User: How does a nanobody grip a helical surface where greasy side chains lie among lysines, covering the hydrocarbon without stranding the charges? The target is U3 small nucleolar ribonucleoprotein protein IMP3, from Mesangiospermae.

Target: MLTERDDYKKYSSICRTVQKLVNVLKQLDPRDPYRIEMTDNLLEKLYNMGVISTKRSLAKCERLSVSSFCRRRLACVLMYLKFAEHLKEAVTYIQQGHIRVGPDTITDPAFLVTRNMEDFVTWVDSSKIKRKLDTYNEKLDDYDAMN

Starting nanobody: QVQLQESGGGLVQAGGSLRLSCAASGNTSSIIDMGWYRQAPGKERELVASITARVDIDYADSVKGRFTISRDNAKNTVYLQMNSLKPEDTAVYYCAAETLDLVLEAARGDGPYDYWGQGTQVTVSS

Co-folded model of the target and the binder:
């Protein structure tokens, strides 16, 4: 079975579990230590994953969707960061080993990029694609340096 | 880390009752559900009863009306009251717990991993 098809089922299952948890937490006494601790834990973890935009309330957790997780896949992050113009291009770059996240080369297009990792997505220095881009950018930078 | 310790298994006559206990220790505030599974010889492990977020209870059809899961939040302990026991209830009963971290790890892997106890034998004689 292809992992990409199974990923939809995984993300959907996680969303259902989170939605169920949120519904139960809202029914507990607001002063219940479990409610307080689990709410903080849920918000912190989902926010750090980048699947919710704020840690202020459970409302965003209720609306968690499969697309929230799909946007965090490395292939989609490459599109957002403009490393690639098309999804197939992004997938190809990743599978060919041209992309690193921090110190690690990542070859899985489905790798989930956390909020903190996003700033450390870059080309592998030995990549032929990076060298072509650097050559083009050097020509542009020469014009900028002349003023 | 969560550790689970089962107790209360044993031999009982058909129609009898047993009460299983599962005590959780470690990072118990991260637990989102706890439950009981069973595995008879030559069969796959199956869900018996679970409790999610301390309140949402689910039972296998084969045990509805006979088994009751409950929770003592102060002791982080889950109980399974098994009444009207039948020989087909004979199995090793396992306690399992799922934490928020394990649920979210499933986004990267083949599925969530649970914490499991060592199991307790329940034998129902005819």
């Amino acid at each position: 079975m292809l992992t990409e098809r199974d990923d939809y089922k995984k993300y959907s299952s996680i969303c259902r579990t989170v939605q169920k948890l949120v519904n139960v937490l809202k029914q507990l006494d607001p002063r219940d230590p479990y409610r307080i601790e689990m709410t903080d834990n849920l918000l912190e973890k989902l926010y750090n994953m980048g699947v919710i935009s704020t840690k202020r309330s459970l409302a965003k957790c209720e609306r968690l969707s499969v697309s929230s997780f799909c946007r965090r896949r490395l292939a989609c992050v490459l599109m957002y960061l403009k490393f690639a113009e098309h999804l197939k291009e992004a997938v190809t770059y990743i599978q060919q080993g041209h992309i690193r996240v921090g110190p690690d080369t990542i070859t899985d297009p489905a790798f989930l990029v956390t909020r903190n990792m996003e700033d450390f997505v870059t080309w592998v220095d030995s990549s032929k694609i990076k060298r072509k881009l650097d050559t083009y950018n050097e020509k542009l930078d020469d014009y900028d340096a002349m003023n | 880390q969560v550790q689970l310790q089962e107790s209360g298994g044993g031999l009982v006559q058909a129609g009898g009752s047993l009460r299983l206990s599962c005590a959780a220790s470690g990072n118990t505030s991260s637990i989102i559900d706890m439950g009981w599974y069973r595995q008879a010889p030559g069969k796959e492990r199956e869900l018996v009863a679970s409790i999610t977020a301390r309140v949402d209870i689910d039972y296998a059809d084969s045990v509805k009306g006979r088994f009751t899961i409950s929770r003592d939040n102060a002791k982080n302990t889950v109980y399974l009251q098994m009444n009207s026991l039948k020989p087909e209830d004979t199995a090793v009963y396992y306690c399992a717990a799922e934490t928020l971290d394990l649920v979210l790890e499933a986004a990267r892997g083949d599925g969530p991993y649970d914490y499991w106890g060592q199991g307790t034998q329940v034998t129902v004689s005819s």

Expert: All structures and outcomes here are computed rather than measured, with each effect reflecting how a modelled interface is rated. Numbering runs sequentially along each chain, without an antibody scheme. Swapped residues are the binder's, and their contact partners are the target's. The starting design is the current lead.

User: Ile31's backbone hydrogen-bonds to target Tyr34, and Leu100 lies against Met38, Asn41, Leu42 and Lys45. What do Ile31Thr and Leu100Asp do?

Expert: They rank far worse, leaving no reliable binding pose. Burying a carboxylate beside Met38 and Leu42 is probably costly, though neither swap is isolated.

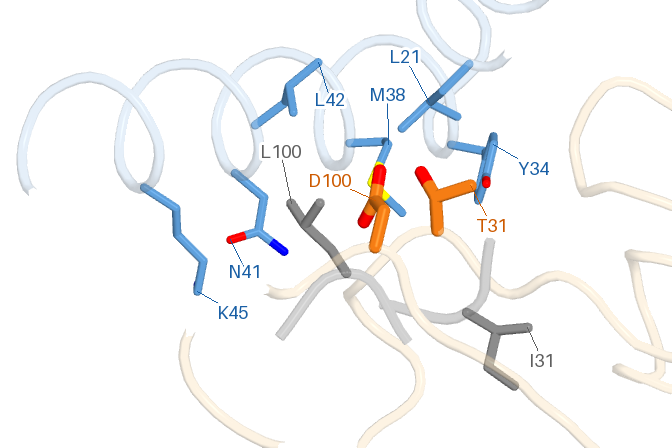
Leu100Asp and Ile31Thr are overlaid on the earlier pose near Tyr34 and Leu42, with old side chains gray, new ones orange and target residues blue. Each close-up shows one of several predicted models, with close polar atoms joined by dashes; the discussion ignores those that don't recur across predictions.

User: And Val103Glu with Leu104Phe? In CDR3, Val103 touches target Ile14 and Thr17, while Leu104 touches Lys45, Leu46 and Met49.

Expert: Predicted affinity is much lower. The binder shifts, putting Glu103 against Lys45 and Phe104 against Met49 and Phe69. Added charge and bulk may fit this largely nonpolar stretch poorly.

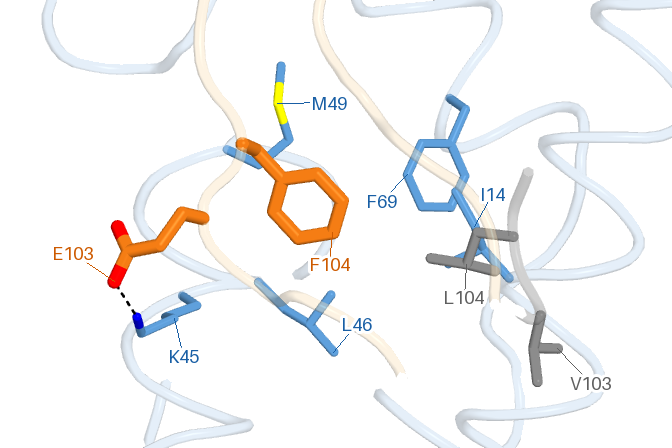
Val103Glu and Leu104Phe appear in the new pose near target Ile14, Lys45 and Met49.

User: What about Ala53Ser, Ala107Thr and Arg108His? Ala53 meets target Val24, Ala107 meets Tyr11 and Phe69, and Arg108 grazes Leu112 and Thr114.

Expert: The set is predicted to be very harmful. Ser53 only brushes Val24, Leu28 and Tyr34, Thr107 contacts Ile14, Phe69 and Leu112, and His108 grazes Leu112. Hydroxyls in greasy surroundings may be the cost.

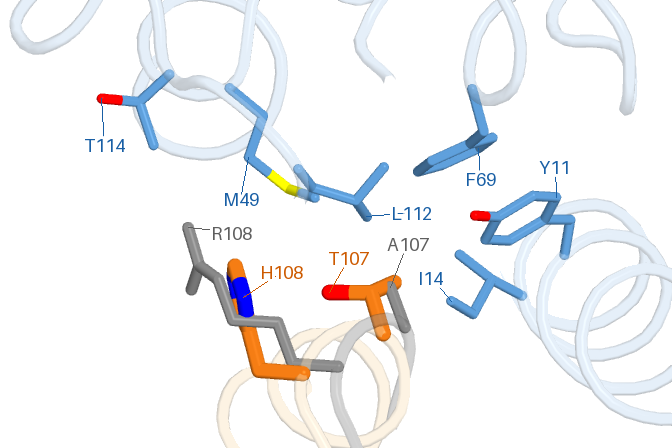
Ala107Thr and Arg108His are shown with target Tyr11, Phe69 and Leu112.

User: Thr52 rests on target Lys20, and Leu100 on the helix around Leu42. How do Thr52Ala and Leu100Pro fare?

Expert: They are predicted to weaken binding greatly. No dependable pose emerges, perhaps because both shed contact surface and proline constrains CDR3.

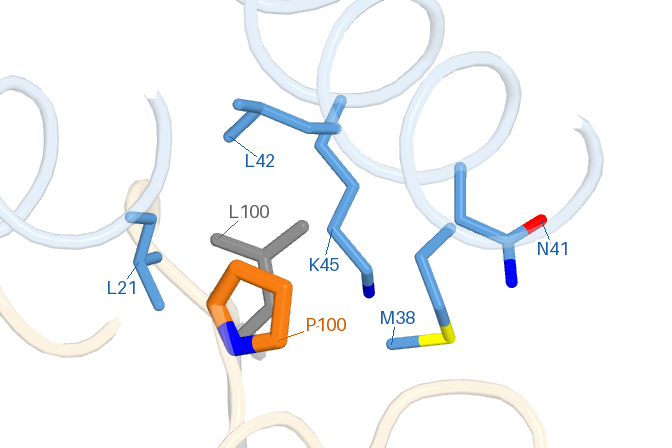
Leu100Pro is shown with target Met38, Leu42 and Lys45.

User: Take Ser30Gly, Ala53Gly and Ala107Leu. Ser30 skims target Met38 and Asn41, Ala53 touches Val24, and Ala107 touches Tyr11 and Phe69.

Expert: This trial is predicted to be neutral, so it is not carried forward. Leu107 additionally reaches Ile14, Met49 and Leu112, while both glycines make only light contact. Losses may offset that gain: binder Asp56 gives up its salt bridge to Lys20, and Leu104 leaves Leu46.

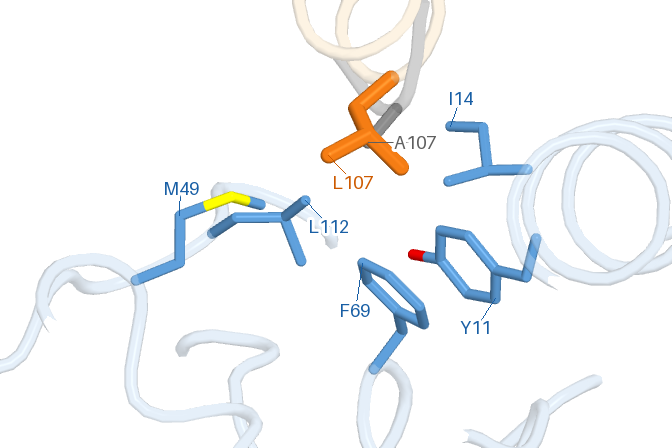
Ala107Leu sits among target Tyr11, Ile14, Met49, Phe69 and Leu112.

User: What of Arg54Tyr, Val55Met and Val103Asn? Arg54 salt-bridges target Asp32 and leans on Tyr34, Val55 touches Val24, and Val103 covers Ile14 and Thr17.

Expert: The variant ranks far worse and cannot be placed with confidence. A lost charge pair, crowding, or an amide against Ile14 could each contribute.

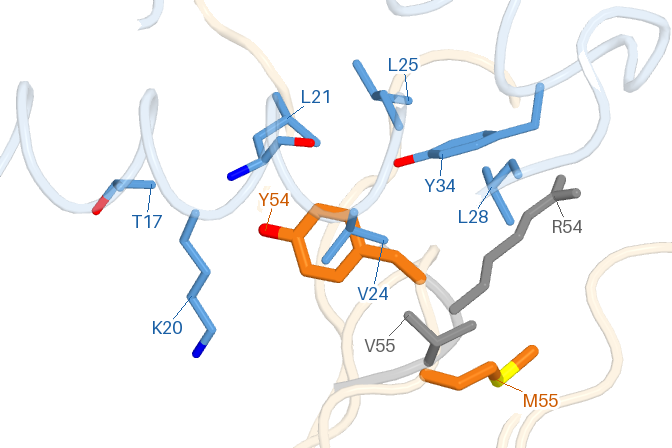
Arg54Tyr and Val55Met are overlaid on the earlier pose near target Val24 and Tyr34.

User: Asp101 salt-bridges target Lys45, and Gly109's backbone hydrogen-bonds to Lys10. What follows from Asp101Asn and Gly109Ala?

Expert: They are predicted to be strongly deleterious. The pose moves, Asn101 merely grazes Ile14, and Ala109 has no stable partner. The charge pair or glycine's flexibility may help position CDR3.

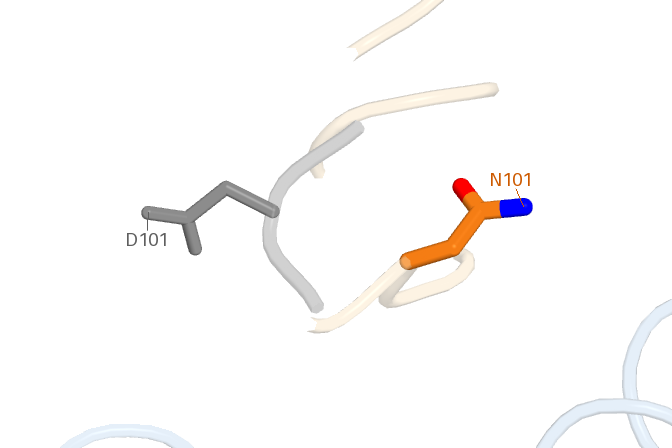
Asp101Asn appears in the new pose, with no target residue close enough to draw.

User: And Arg54Ser with Asp101Tyr, where the old residues pair with target Asp32 and Lys45, respectively?

Expert: Predicted affinity is lower. Ser54 touches Val24 and Gln27, while Tyr101 finds no lasting contact. Both original salt bridges vanish, though a new one from binder Asp33 to target Lys20 may cushion the loss.

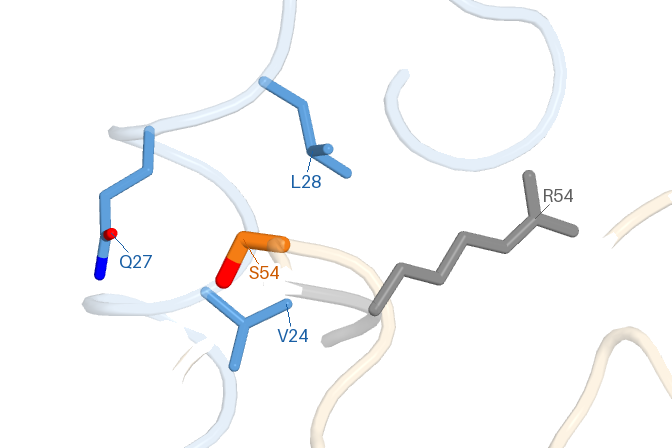
Arg54Ser appears in the new pose beside target Val24, Gln27 and Leu28.

User: Val55 lies on target Val24, and Asp101 pairs with Lys45. How about Val55Gln and Asp101Gln?

Expert: These swaps rank far worse, with no trustworthy pose. Glutamine supplies neither valine's greasy surface nor aspartate's charge, and either loss could matter.

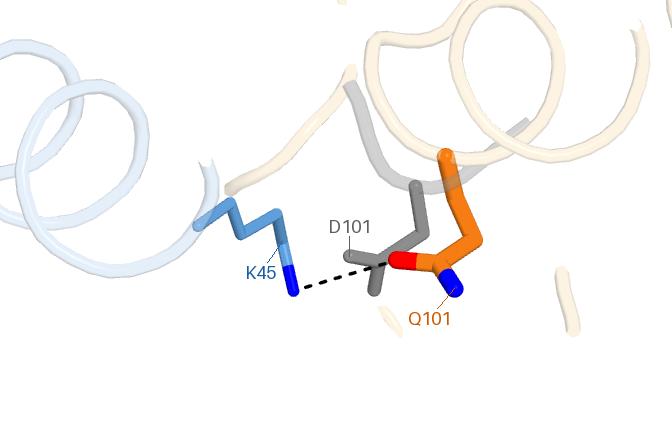
Asp101Gln is shown with target Lys45.

User: Consider Ser30Pro, Arg54Ser and Gly109Ile. Ser30 skims target Met38 and Asn41, Arg54 engages Asp32 and Tyr34, and Gly109 bonds to Lys10.

Expert: Together they are predicted to weaken binding sharply. In a shifted pose, Pro30 presses on Leu21, Met38 and Asn41, but Ser54 hardly reaches the target and Ile109 has no steady partner. The new packing apparently cannot repay what is displaced.

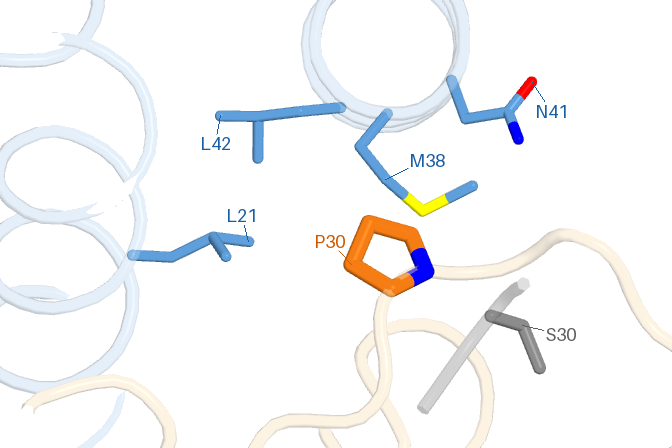
Ser30Pro is shown with target Leu21, Met38 and Asn41.

User: Thr52 touches target Lys20, while Glu98 has no consistent contact. What do Thr52Phe and Glu98Met do?

Expert: They are predicted to be beneficial, and both enter the current lead. Phe52 spans Thr17, Lys20 and Leu21, while Met98 remains without a steady partner. A ring covering leucine and lysine's hydrocarbon stem is a plausible reason, although an indirect effect of Met98 cannot be excluded.

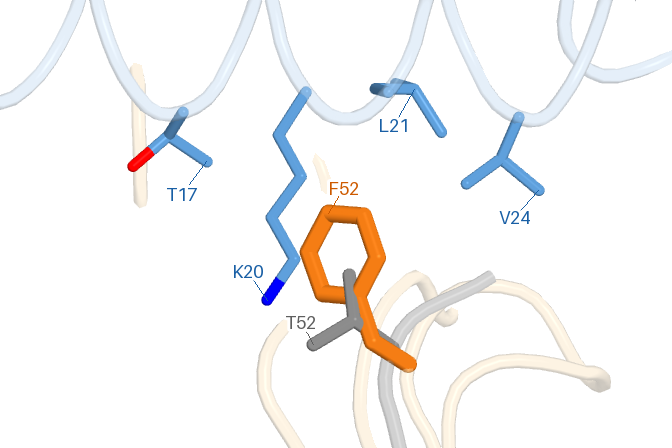
Thr52Phe is shown with target Thr17, Lys20 and Leu21.

User: And Arg54Met with Leu104Phe? Arg54 engages target Asp32 and Tyr34, and Leu104 meets Lys45, Leu46 and Met49.

Expert: Predicted affinity is far lower than the current lead's. Met54 keeps only Tyr34, Phe104 keeps only Lys45, and binder Ala107 leaves Phe69. The ring may not fit leucine's niche, and the missing salt bridge could also count.

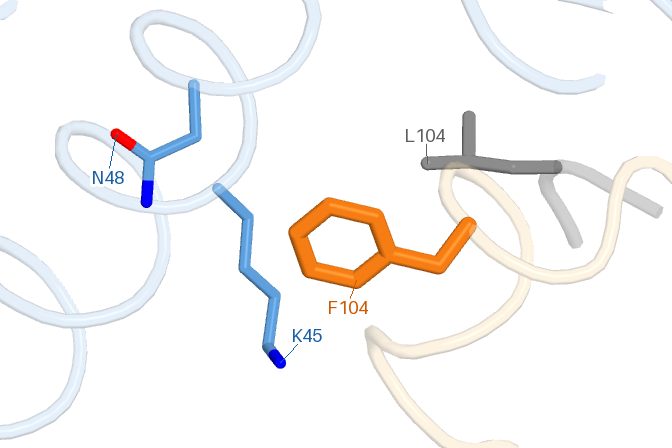
Leu104Phe appears in the new pose near target Lys45 and Asn48.

User: What about Ala53Pro, Ala106Ser and Pro112Gly? Ala53 touches target Val24, Ala106 now grazes Lys10 and Ile14, and binder Pro112 has no regular partner.

Expert: They are predicted to be harmless, but the current lead stays. Pro53 adds Tyr34, while the other positions remain peripheral, which may explain the tolerance.

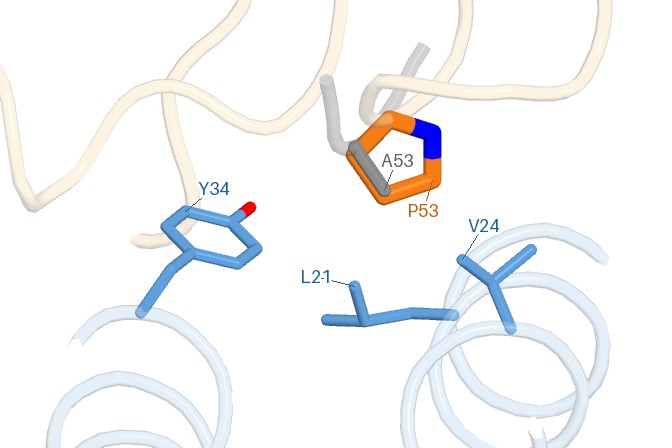
Ala53Pro is shown with target Leu21, Val24 and Tyr34.

User: Phe52 covers target Thr17, Lys20 and Leu21, and Asp56 salt-bridges Lys20. How do Phe52Glu and Asp56Glu compare?

Expert: They rank far worse. Glu56 preserves the salt bridge, but Glu52 just brushes Lys20, suggesting that another negative charge cannot replace the ring's packing.

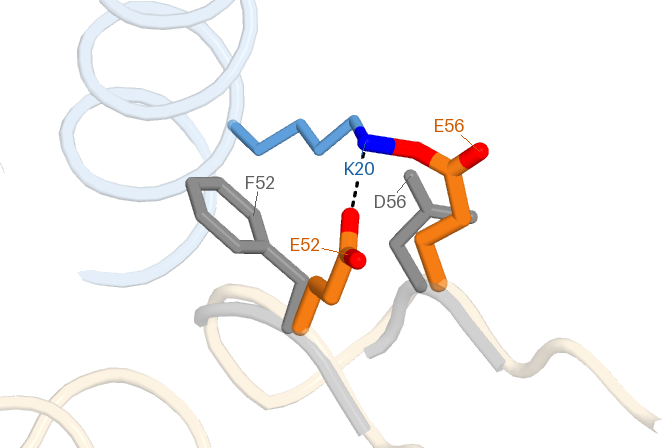
Phe52Glu and Asp56Glu appear in the new pose beside target Lys20.

User: Take Ser30Asn, Tyr113Leu and Asp114Tyr. Ser30 skims target Met38 and Asn41, and the others lack steady contacts.

Expert: This set is predicted to be helpful and joins the current lead. Asn30 lightly touches Met38, Asn41 and Lys45, while Leu113 and Tyr114 gain no lasting partner. The contacts do not explain the improvement.

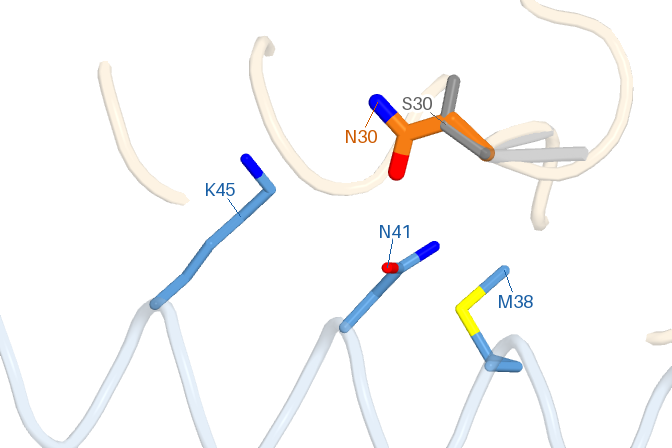
Ser30Asn is shown with target Met38, Asn41 and Lys45.

User: Ile32 touches target Leu21 and Met38, Phe52 covers Thr17, Lys20 and Leu21, and Leu104 meets Lys45, Leu46 and Met49. What of Ile32Arg, Phe52Pro and Leu104Val?

Expert: The combination is predicted to be highly deleterious, and no convincing pose remains. Placing a charge against greasy residues while shrinking other nonpolar contacts probably undermines the interface.

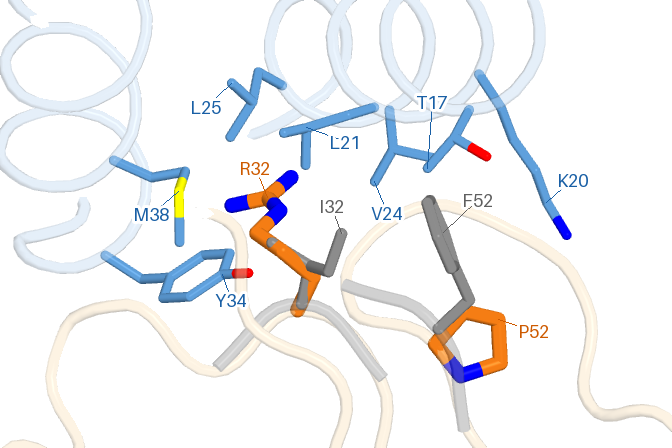
Ile32Arg and Phe52Pro are overlaid on the earlier pose near target Lys20, Leu21 and Met38.

User: Which design ranks best overall?

Expert: The one carrying Ser30Asn, Thr52Phe, Glu98Met, Tyr113Leu and Asp114Tyr. It ranks far better than the start and has a confidently modelled interface.

Final design: QVQLQESGGGLVQAGGSLRLSCAASGNTSNIIDMGWYRQAPGKERELVASIFARVDIDYADSVKGRFTISRDNAKNTVYLQMNSLKPEDTAVYYCAAMTLDLVLEAARGDGPLYYWGQGTQVTVSS

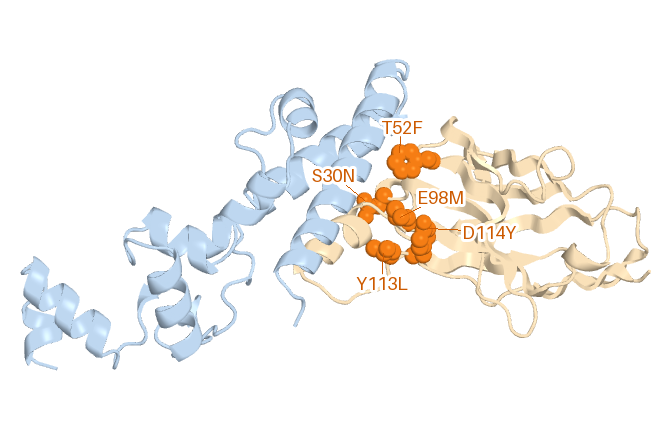
The whole final complex shows the target in pale blue, the binder in pale orange and the changed side chains as orange spheres.

User: What does this target want from a binder?

Expert: The predictions favor nonpolar side chains along its helices: binder Ile32 on Leu21 and Met38, aromatic Phe52 across Thr17, Lys20 and Leu21, Leu100 by Leu42, Val103 on Ile14, and Leu104 against Leu46 and Met49. Alanine suffices at binder positions 53 and 107, facing Val24 and Phe69, respectively.

They also favor acidic partners for the target's lysines, with Asp56 at Lys20 and Asp101 at Lys45. Binder Ser29 hydrogen-bonds to Glu37, while Arg54 and the Ile31 backbone hold target Tyr34.

Because the swaps come in groups, the cautions are inferences. The predictions disfavor polar or charged groups at the greasy contacts, phenylalanine at 104, neutralizing Asp101, and replacing Arg54 or Gly109.